# Fitting a minibinder to a thioredoxin surface

This site on thioredoxin from Sphingomonadales poses a mixed chemical problem. Alanines, prolines and larger aliphatic side chains lie beside charged residues and a loop with exposed backbone groups, so a binder must cover nonpolar surface without leaving buried polar atoms unpaired. The starting design is a helical minibinder of 63 residues. All structures and binding effects here are computational predictions, not experimental measurements.

Target sequence: MAAKITDITGMDFATATADGAAMVLLDLWSPTCAPCKALAPILEDLAADFAGEVQVYKADVSRDQALAERFAARSLPTLALCRGGVEIDRIVGLRSRAQLTLWLESHL

Starting binder: MSELERLAIQAFEKYKDADEDYIYYYGLMFYMENYAGPGYLEVEDQNEFFYYFDKLVQEYLNQ

Predicted complex (target, then binder):
């Protein structure tokens, strides 16, 4: 199985992401977010393309108020990019796979 | 009807029988090809398009 996106809903962020790559990409989504559904195939491609460099996670913020508050996820989807447990950048809303690829590359 | 509702109907008619795992991704591609150019990042427009698109998809799948 190619790289998968690990669901960390309900987990402690630091603990759940401690054993991954130096950079962490967190997809903050909810079941009622229609645009969030468009992002899933793109994130699967990114997880495979950046394996070893960026670890991709997802969390359902409708079921994890602590993560929603920590990342101030007021608009969805939100893609939070973290290094060393600290958010270094984010994207709100939809982008193309090419745009997200360039964005991740700019942080490597 | 708004331009974004009209666009959502067109996207729905094109992709309503596509694989459920990809129908929203195809909706996004249609939106980007026919409304949003490179660098156009209006989240409110994305949300309006997907509001109508999702409504059509959900009604169709619940038949």
């Amino acid at each position: 199985m190619a790289a998968k996106i690990t669901d960390i809903t309900g987990m402690d962020f630091a603990t759940a992401t401690a054993d991954g790559a130096a950079m962490v990409l967190l997809d903050l989504w909810s079941p009622t977010c229609a645009p969030c559904k468009a992002l899933a195939p793109i994130l699967e491609d990114l997880a495979a393309d950046f394996a070893g460099e960026v670890q991709v996670y997802k969390a359902d913020v409708s079921r994890d108020q602590a993560l929603a508050e920590r990342f101030a996820a007021r608009s969805l989807p939100t893609l939070a990019l973290c290094r060393g447990g600290v958010e270094i950048d984010r994207i709100v809303g939809l982008r193309s796979r090419a745009q997200l690829t360039l964005w991740l590359e700019s942080h490597l | 009807m708004s331009e974004l509702e009209r666009l959502a109907i067109q996207a729905f008619e094109k992709y309503k029988d596509a694989d459920e795992d990809y129908i929203y991704y195809y909706g996004l591609m249609f939106y980007m090809e026919n409304y949003a150019g490179p660098g156009y990042l209006e989240v409110e427009d994305q949300n309006e398009f997907f509001y109508y698109f999702d409504k059509l998809v959900q009604e169709y799948l619940n038949q």

Each candidate carries one binder mutation and is compared with the current lead, initially the starting design.

## 1. Y25->V

Y25->V, in helix 2, is predicted to be strongly deleterious. Tyrosine rests against target P41 and I42, whereas valine reaches only P41. The shorter side chain probably leaves nonpolar surface uncovered and offers nothing in return.

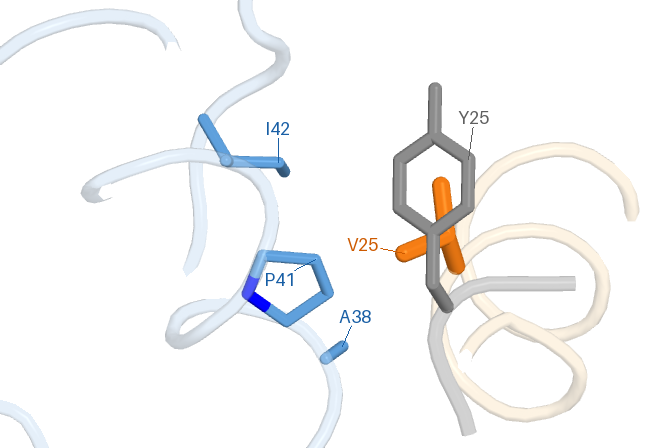
Y25->V near target A38, P41 and I42, with the old side chain in gray, the new one in orange and target residues in blue. Throughout, dashed lines are the polar contacts of just the one model drawn; some don't hold up in repeat predictions, and the text doesn't count them.

## 2. M32->Y

With M32->Y in helix 2, predicted affinity is lower. Methionine lies along target R95 and S96, which the stiffer tyrosine only grazes. Binder Y24 gains contact with target A34, and binder P38 with target S96. These gains apparently cannot offset losing binder Q46's hydrogen bond to the target L94 backbone and binder D54's salt bridge to target K37.

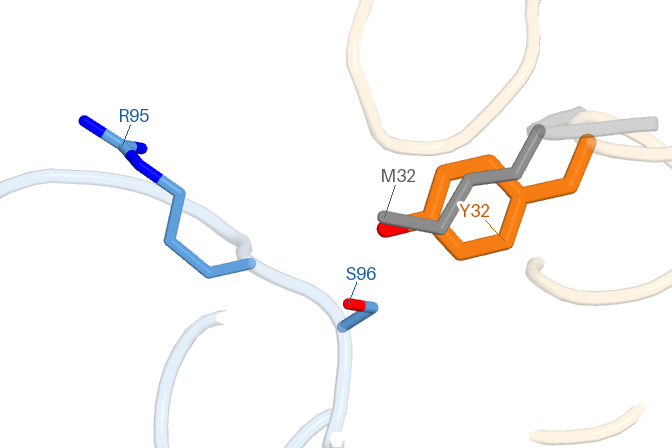
M32->Y beside target R95 and S96.

## 3. Q46->F

The Q46->F candidate, altered in helix 3, is expected to be a much weaker binder. Glutamine touches target L94 and hydrogen-bonds to its backbone; with phenylalanine, the binder cannot be placed reliably. The ring's lack of a hydrogen-bonding group is a plausible cause.

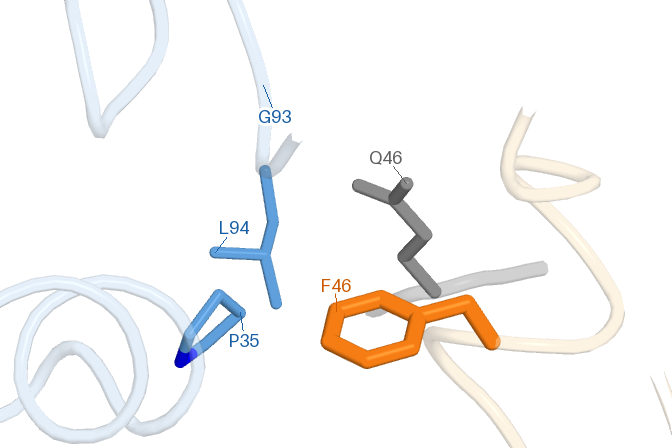
Q46->F with target P35, G93 and L94.

## 4. Q46->N

Q46->N lowers predicted affinity. Asparagine keeps the amide but is a methylene shorter, apparently too short: it hardly reaches target L94, and the backbone hydrogen bond disappears. Binder Y24 gains target A34, but binder M32 loses target R95 and binder D54 loses its salt bridge.

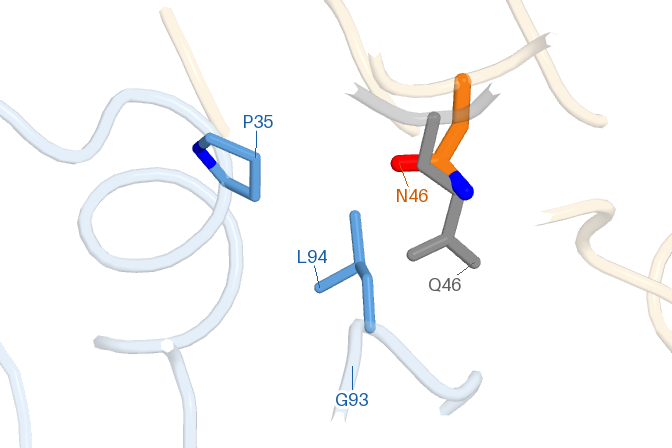
Q46->N with target P35, G93 and L94.

## 5. F50->M

Predicted affinity is far lower for F50->M, in helix 3. Phenylalanine nestles among target A34, P35, A38 and L94, while the methionine variant has no dependable bound arrangement. A flexible chain may be a poor substitute for a broad, flat ring.

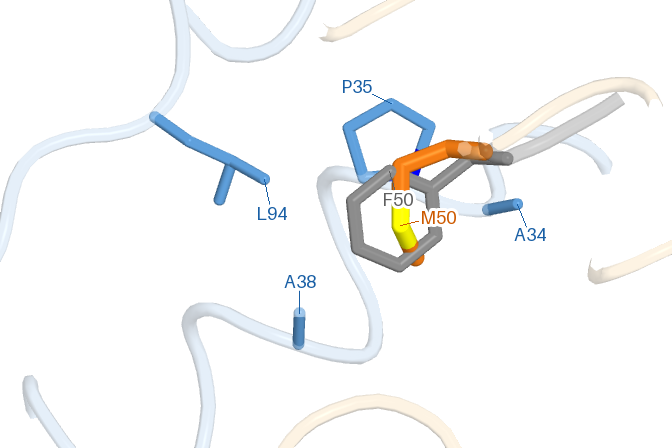
F50->M among target A34, P35, A38 and L94.

## 6. M32->N

M32->N is predicted to be deleterious. Methionine's contacts with target R95 and S96 vanish, and asparagine forms no lasting replacement. Together with the tyrosine result, this suggests that a long, flexible side chain suits the position.

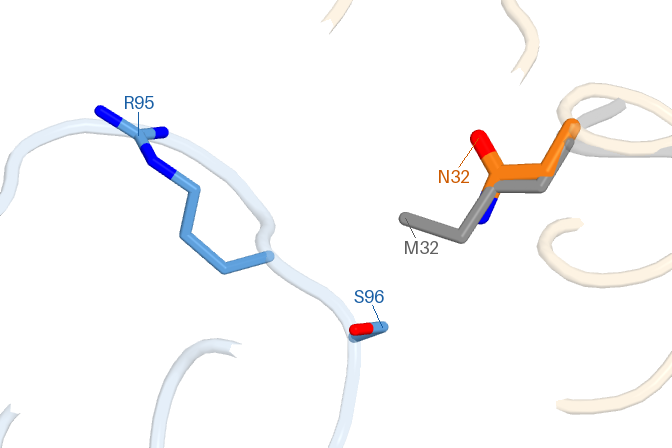
M32->N beside target R95 and S96.

## 7. L28->F

L28->F, in helix 2, is expected to give a stronger binder. Leucine touches target A38 and L94; phenylalanine gives up A38, keeps L94 and adds I42 and R95. Binder Y24 also gains target A34. Bridging the target's helix and loop seems to outweigh the loss of binder M32's contacts and binder D54's salt bridge. This candidate becomes the current lead.

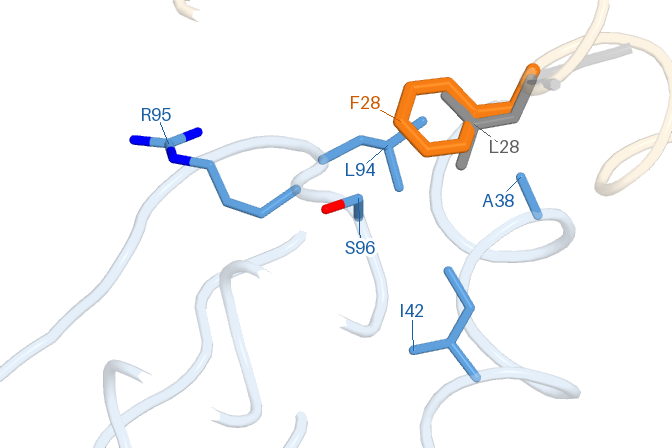
L28->F with target A38, I42, L94, R95 and S96.

## 8. P38->E

P38->E, in a binder loop, is predicted to be neutral. Neither proline nor glutamate engages the target consistently, which may explain why the added charge matters little. The mutation is not kept.

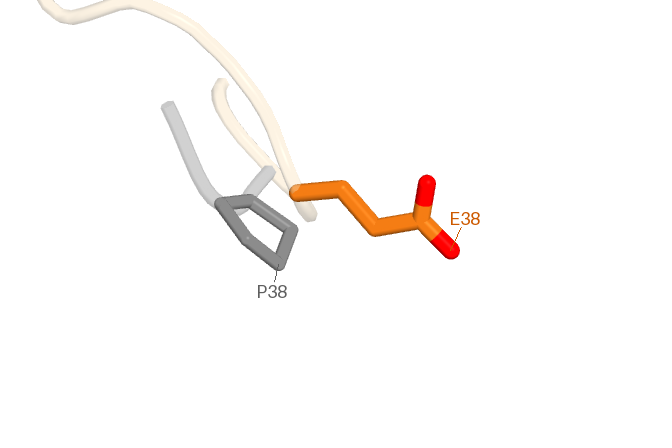
P38->E, with no target residue near enough to draw.

## 9. F28->Y

For F28->Y, predicted affinity is lower than the current lead's. Tyrosine retains the contacts with target I42, L94 and R95 and adds a hydrogen bond to the backbone of S96. The contacts alone do not explain the decline; perhaps stripping water from the hydroxyl costs more than the bond repays.

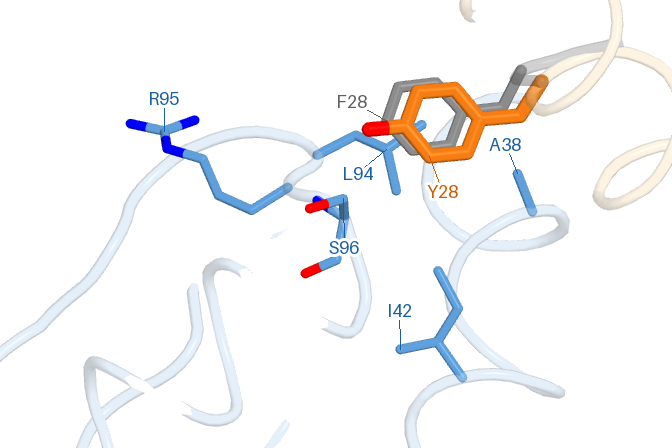
F28->Y with target A38, I42, L94, R95 and S96.

## 10. F28->D

F28->D is predicted to be severely deleterious. The ring that covers target I42, L94 and R95 is gone, and no trustworthy complex emerges. A short, charged side chain is probably ill suited to this largely nonpolar spot, despite the nearby arginine.

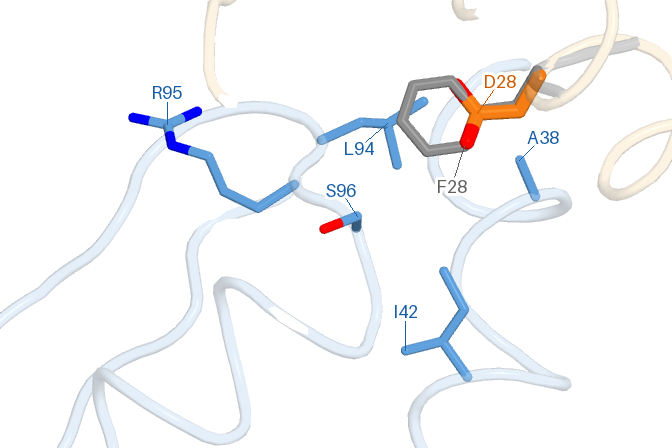
F28->D laid onto the earlier design's pose, with target A38, I42, L94, R95 and S96.

## 11. Y22->I

The loop mutation Y22->I leaves predicted affinity about the same. Both side chains lean on target P41, so nonpolar contact seems sufficient here, with or without a ring. The current lead keeps tyrosine.

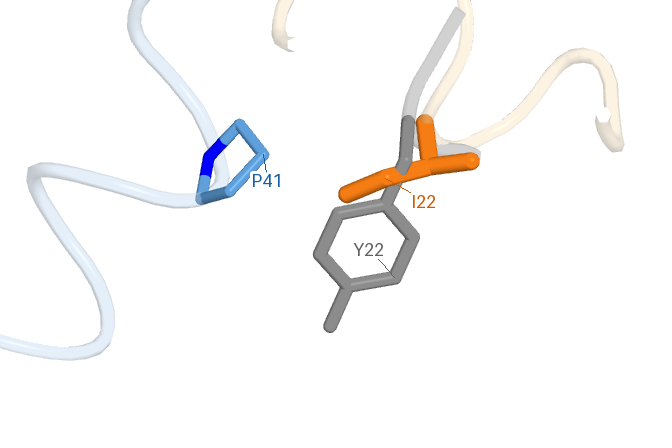
Y22->I beside target P41.

## 12. F50->N

A much weaker binder is expected from F50->N. Asparagine only brushes target P35 and abandons A34, A38 and L94. Binder F28 gains target S96, but that appears to be little compensation for placing a small polar group over a hydrophobic patch.

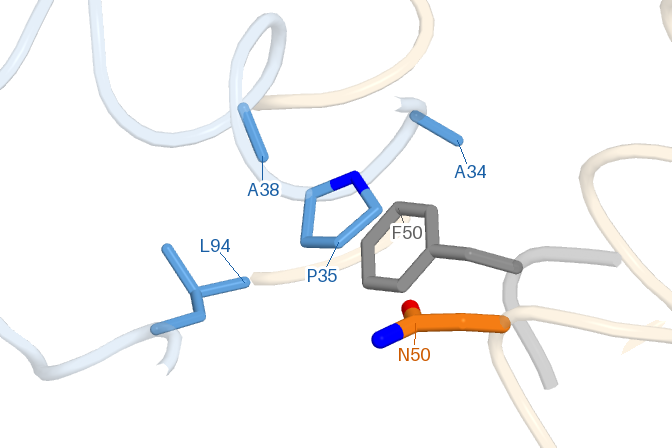
F50->N among target A34, P35, A38 and L94.

## 13. L41->D

L41->D, in a binder loop, is predicted to be neutral and is not carried forward. Leucine touches target R95, while aspartate makes no persistent contact despite its complementary charge. The leucine contact therefore seems to contribute little.

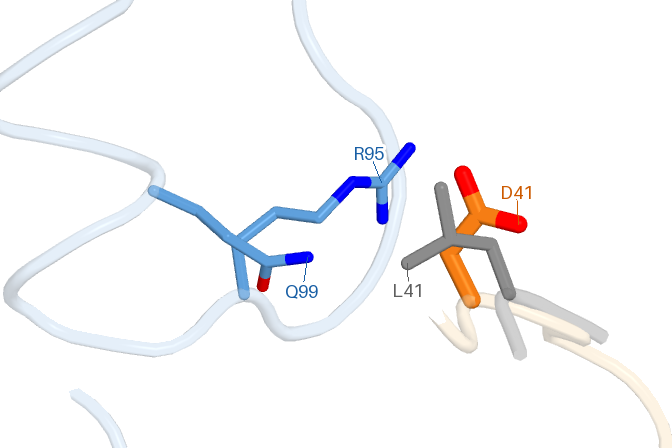
L41->D near target R95 and Q99.

## 14. F50->I

With F50->I, predicted affinity is much lower. Isoleucine holds target A34 and P35 but misses A38 and L94, although binder F28 picks up target S96. Hydrophobicity without the ring's reach appears insufficient.

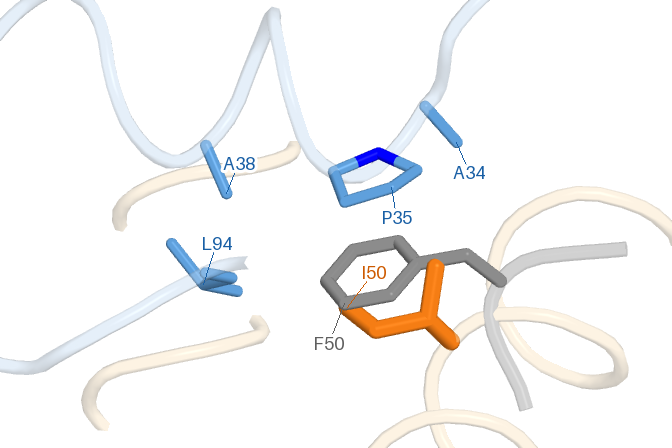
F50->I among target A34, P35, A38 and L94.

## 15. F50->H

F50->H is predicted to be strongly deleterious. Of phenylalanine's partners, histidine keeps only target P35, and binder Q46 loses its packing against target L94. A smaller, more polar ring seems unable to fill the same role.

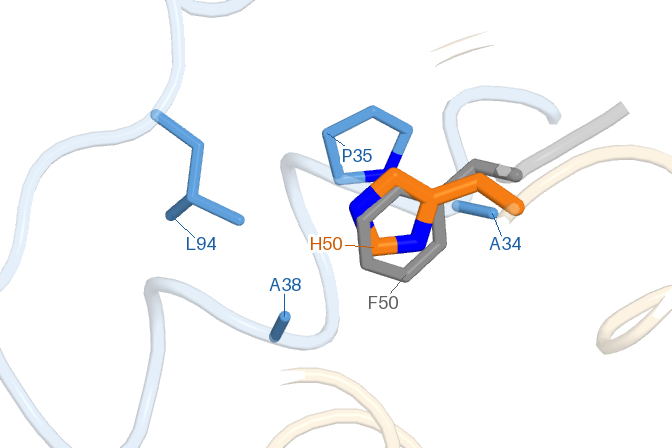
F50->H among target A34, P35, A38 and L94.

## 16. Y25->T

Predicted affinity is essentially unchanged by Y25->T, so tyrosine stays. Threonine loses target P41 but keeps I42, touches A38 and hydrogen-bonds to the A38 backbone. The salt bridge from binder D54 to target K37 also returns. These gains may explain why threonine is tolerated where similarly sized valine is not, though the valine candidate also lacks L28->F.

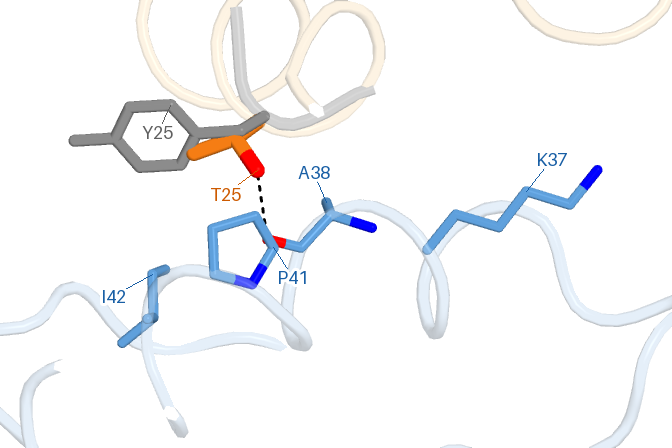
Y25->T near target K37, A38, P41 and I42.

## 17. D54->W

D54->W, in helix 3, is expected to make a far weaker binder. Both residues touch target A34, so the contacts leave the result unexplained. Added bulk or the loss of negative charge near target K37 could matter, although the current lead has no salt bridge there.

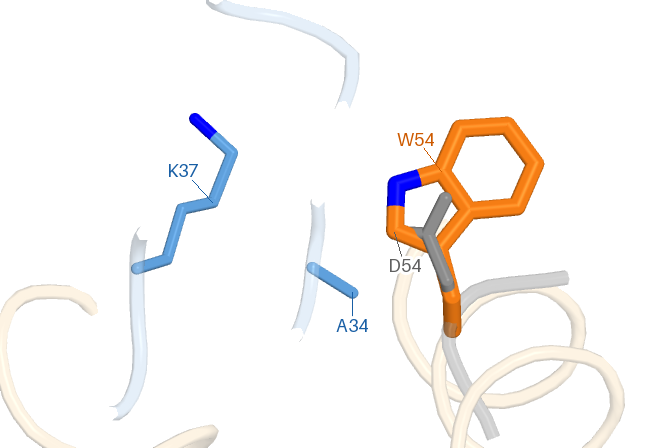
D54->W beside target A34 and K37.

## 18. Q46->Y

Q46->Y is predicted to be beneficial. Like glutamine, tyrosine contacts target L94 and hydrogen-bonds to its backbone, and it also covers P35. Binder F28 gains target A38, while binder M32 and P38 both meet target S96.

Tyrosine probably succeeds by pairing a broad ring with a polar tip that reaches the backbone. Phenylalanine lacks that tip, though its candidate also lacks L28->F, so the hydroxyl's effect is not isolated. The current lead now carries L28->F + Q46->Y.

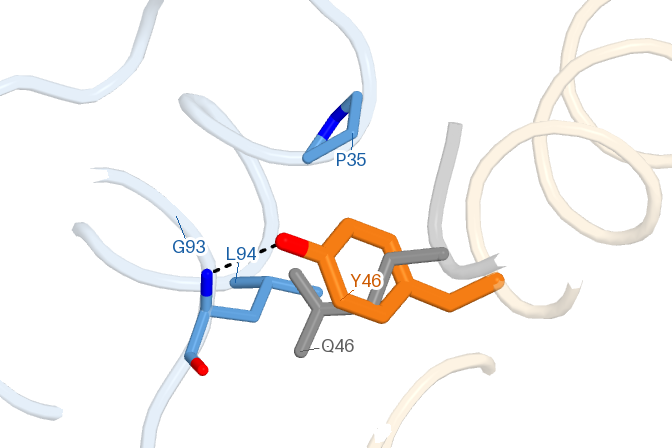
Q46->Y with target P35, G93 and L94.

## 19. F28->Y

Repeated on the current lead, F28->Y gives far lower predicted affinity. Tyrosine still touches target A38, I42 and L94, but trades packing against R95 for a hydrogen bond to its backbone. Binder M32 and P38 lose target S96, and the backbone of binder P38 loses a hydrogen bond to target Q99. Accommodating the hydroxyl may both cost solvation and unsettle this edge of the interface, and the mutation is not kept.

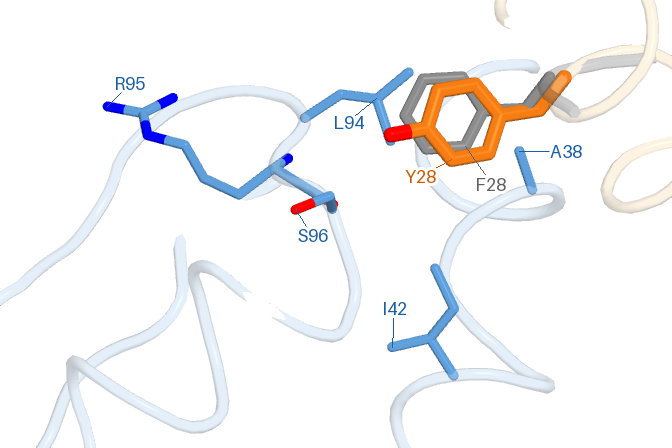
F28->Y with target A38, I42, L94, R95 and S96.

## The resulting design

The best design carries L28->F + Q46->Y. It is expected to be a much stronger binder than the starting design, and its interface is modelled with confidence.

Final binder: MSELERLAIQAFEKYKDADEDYIYYYGFMFYMENYAGPGYLEVEDYNEFFYYFDKLVQEYLNQ

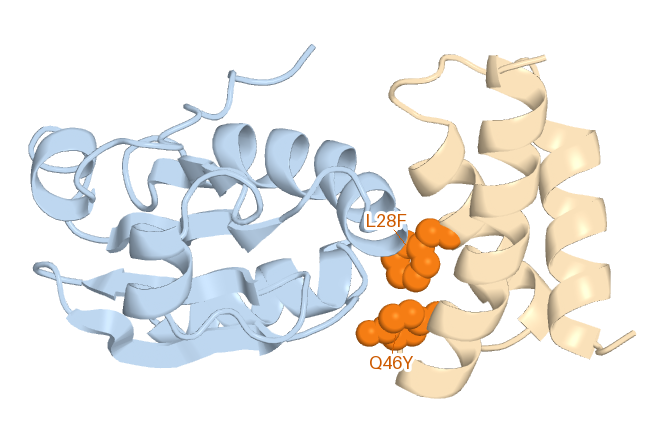
The whole final complex, with the target in pale blue, the binder in pale orange and the side chains from L28->F + Q46->Y as orange spheres.

## What this target wants from a binder

The predictions favor an interface carried by binder positions 28, 46 and 50, all converging on target L94. Phenylalanine is preferred at 50, where it also covers target A34, P35 and A38, and at 28, where it spans target A38, I42 and R95. Position 46 favors a side chain able to hydrogen-bond to the target L94 backbone, with tyrosine ahead of glutamine.

Around this core, binder position 25 accepts tyrosine or threonine, both of which reach target I42, and methionine is the best residue tried at 32. Loop positions 22, 38 and 41 each tolerate the one substitution examined, all before Q46->Y.

The predictions argue against smaller or more polar replacements at binder position 50, tyrosine or aspartate at 28, phenylalanine or asparagine at 46, valine at 25 and tryptophan at 54. An extra hydrogen bond is not automatically a gain: a ring hydroxyl bonds to the target backbone from both 28 and 46, yet tyrosine is predicted to help only at 46.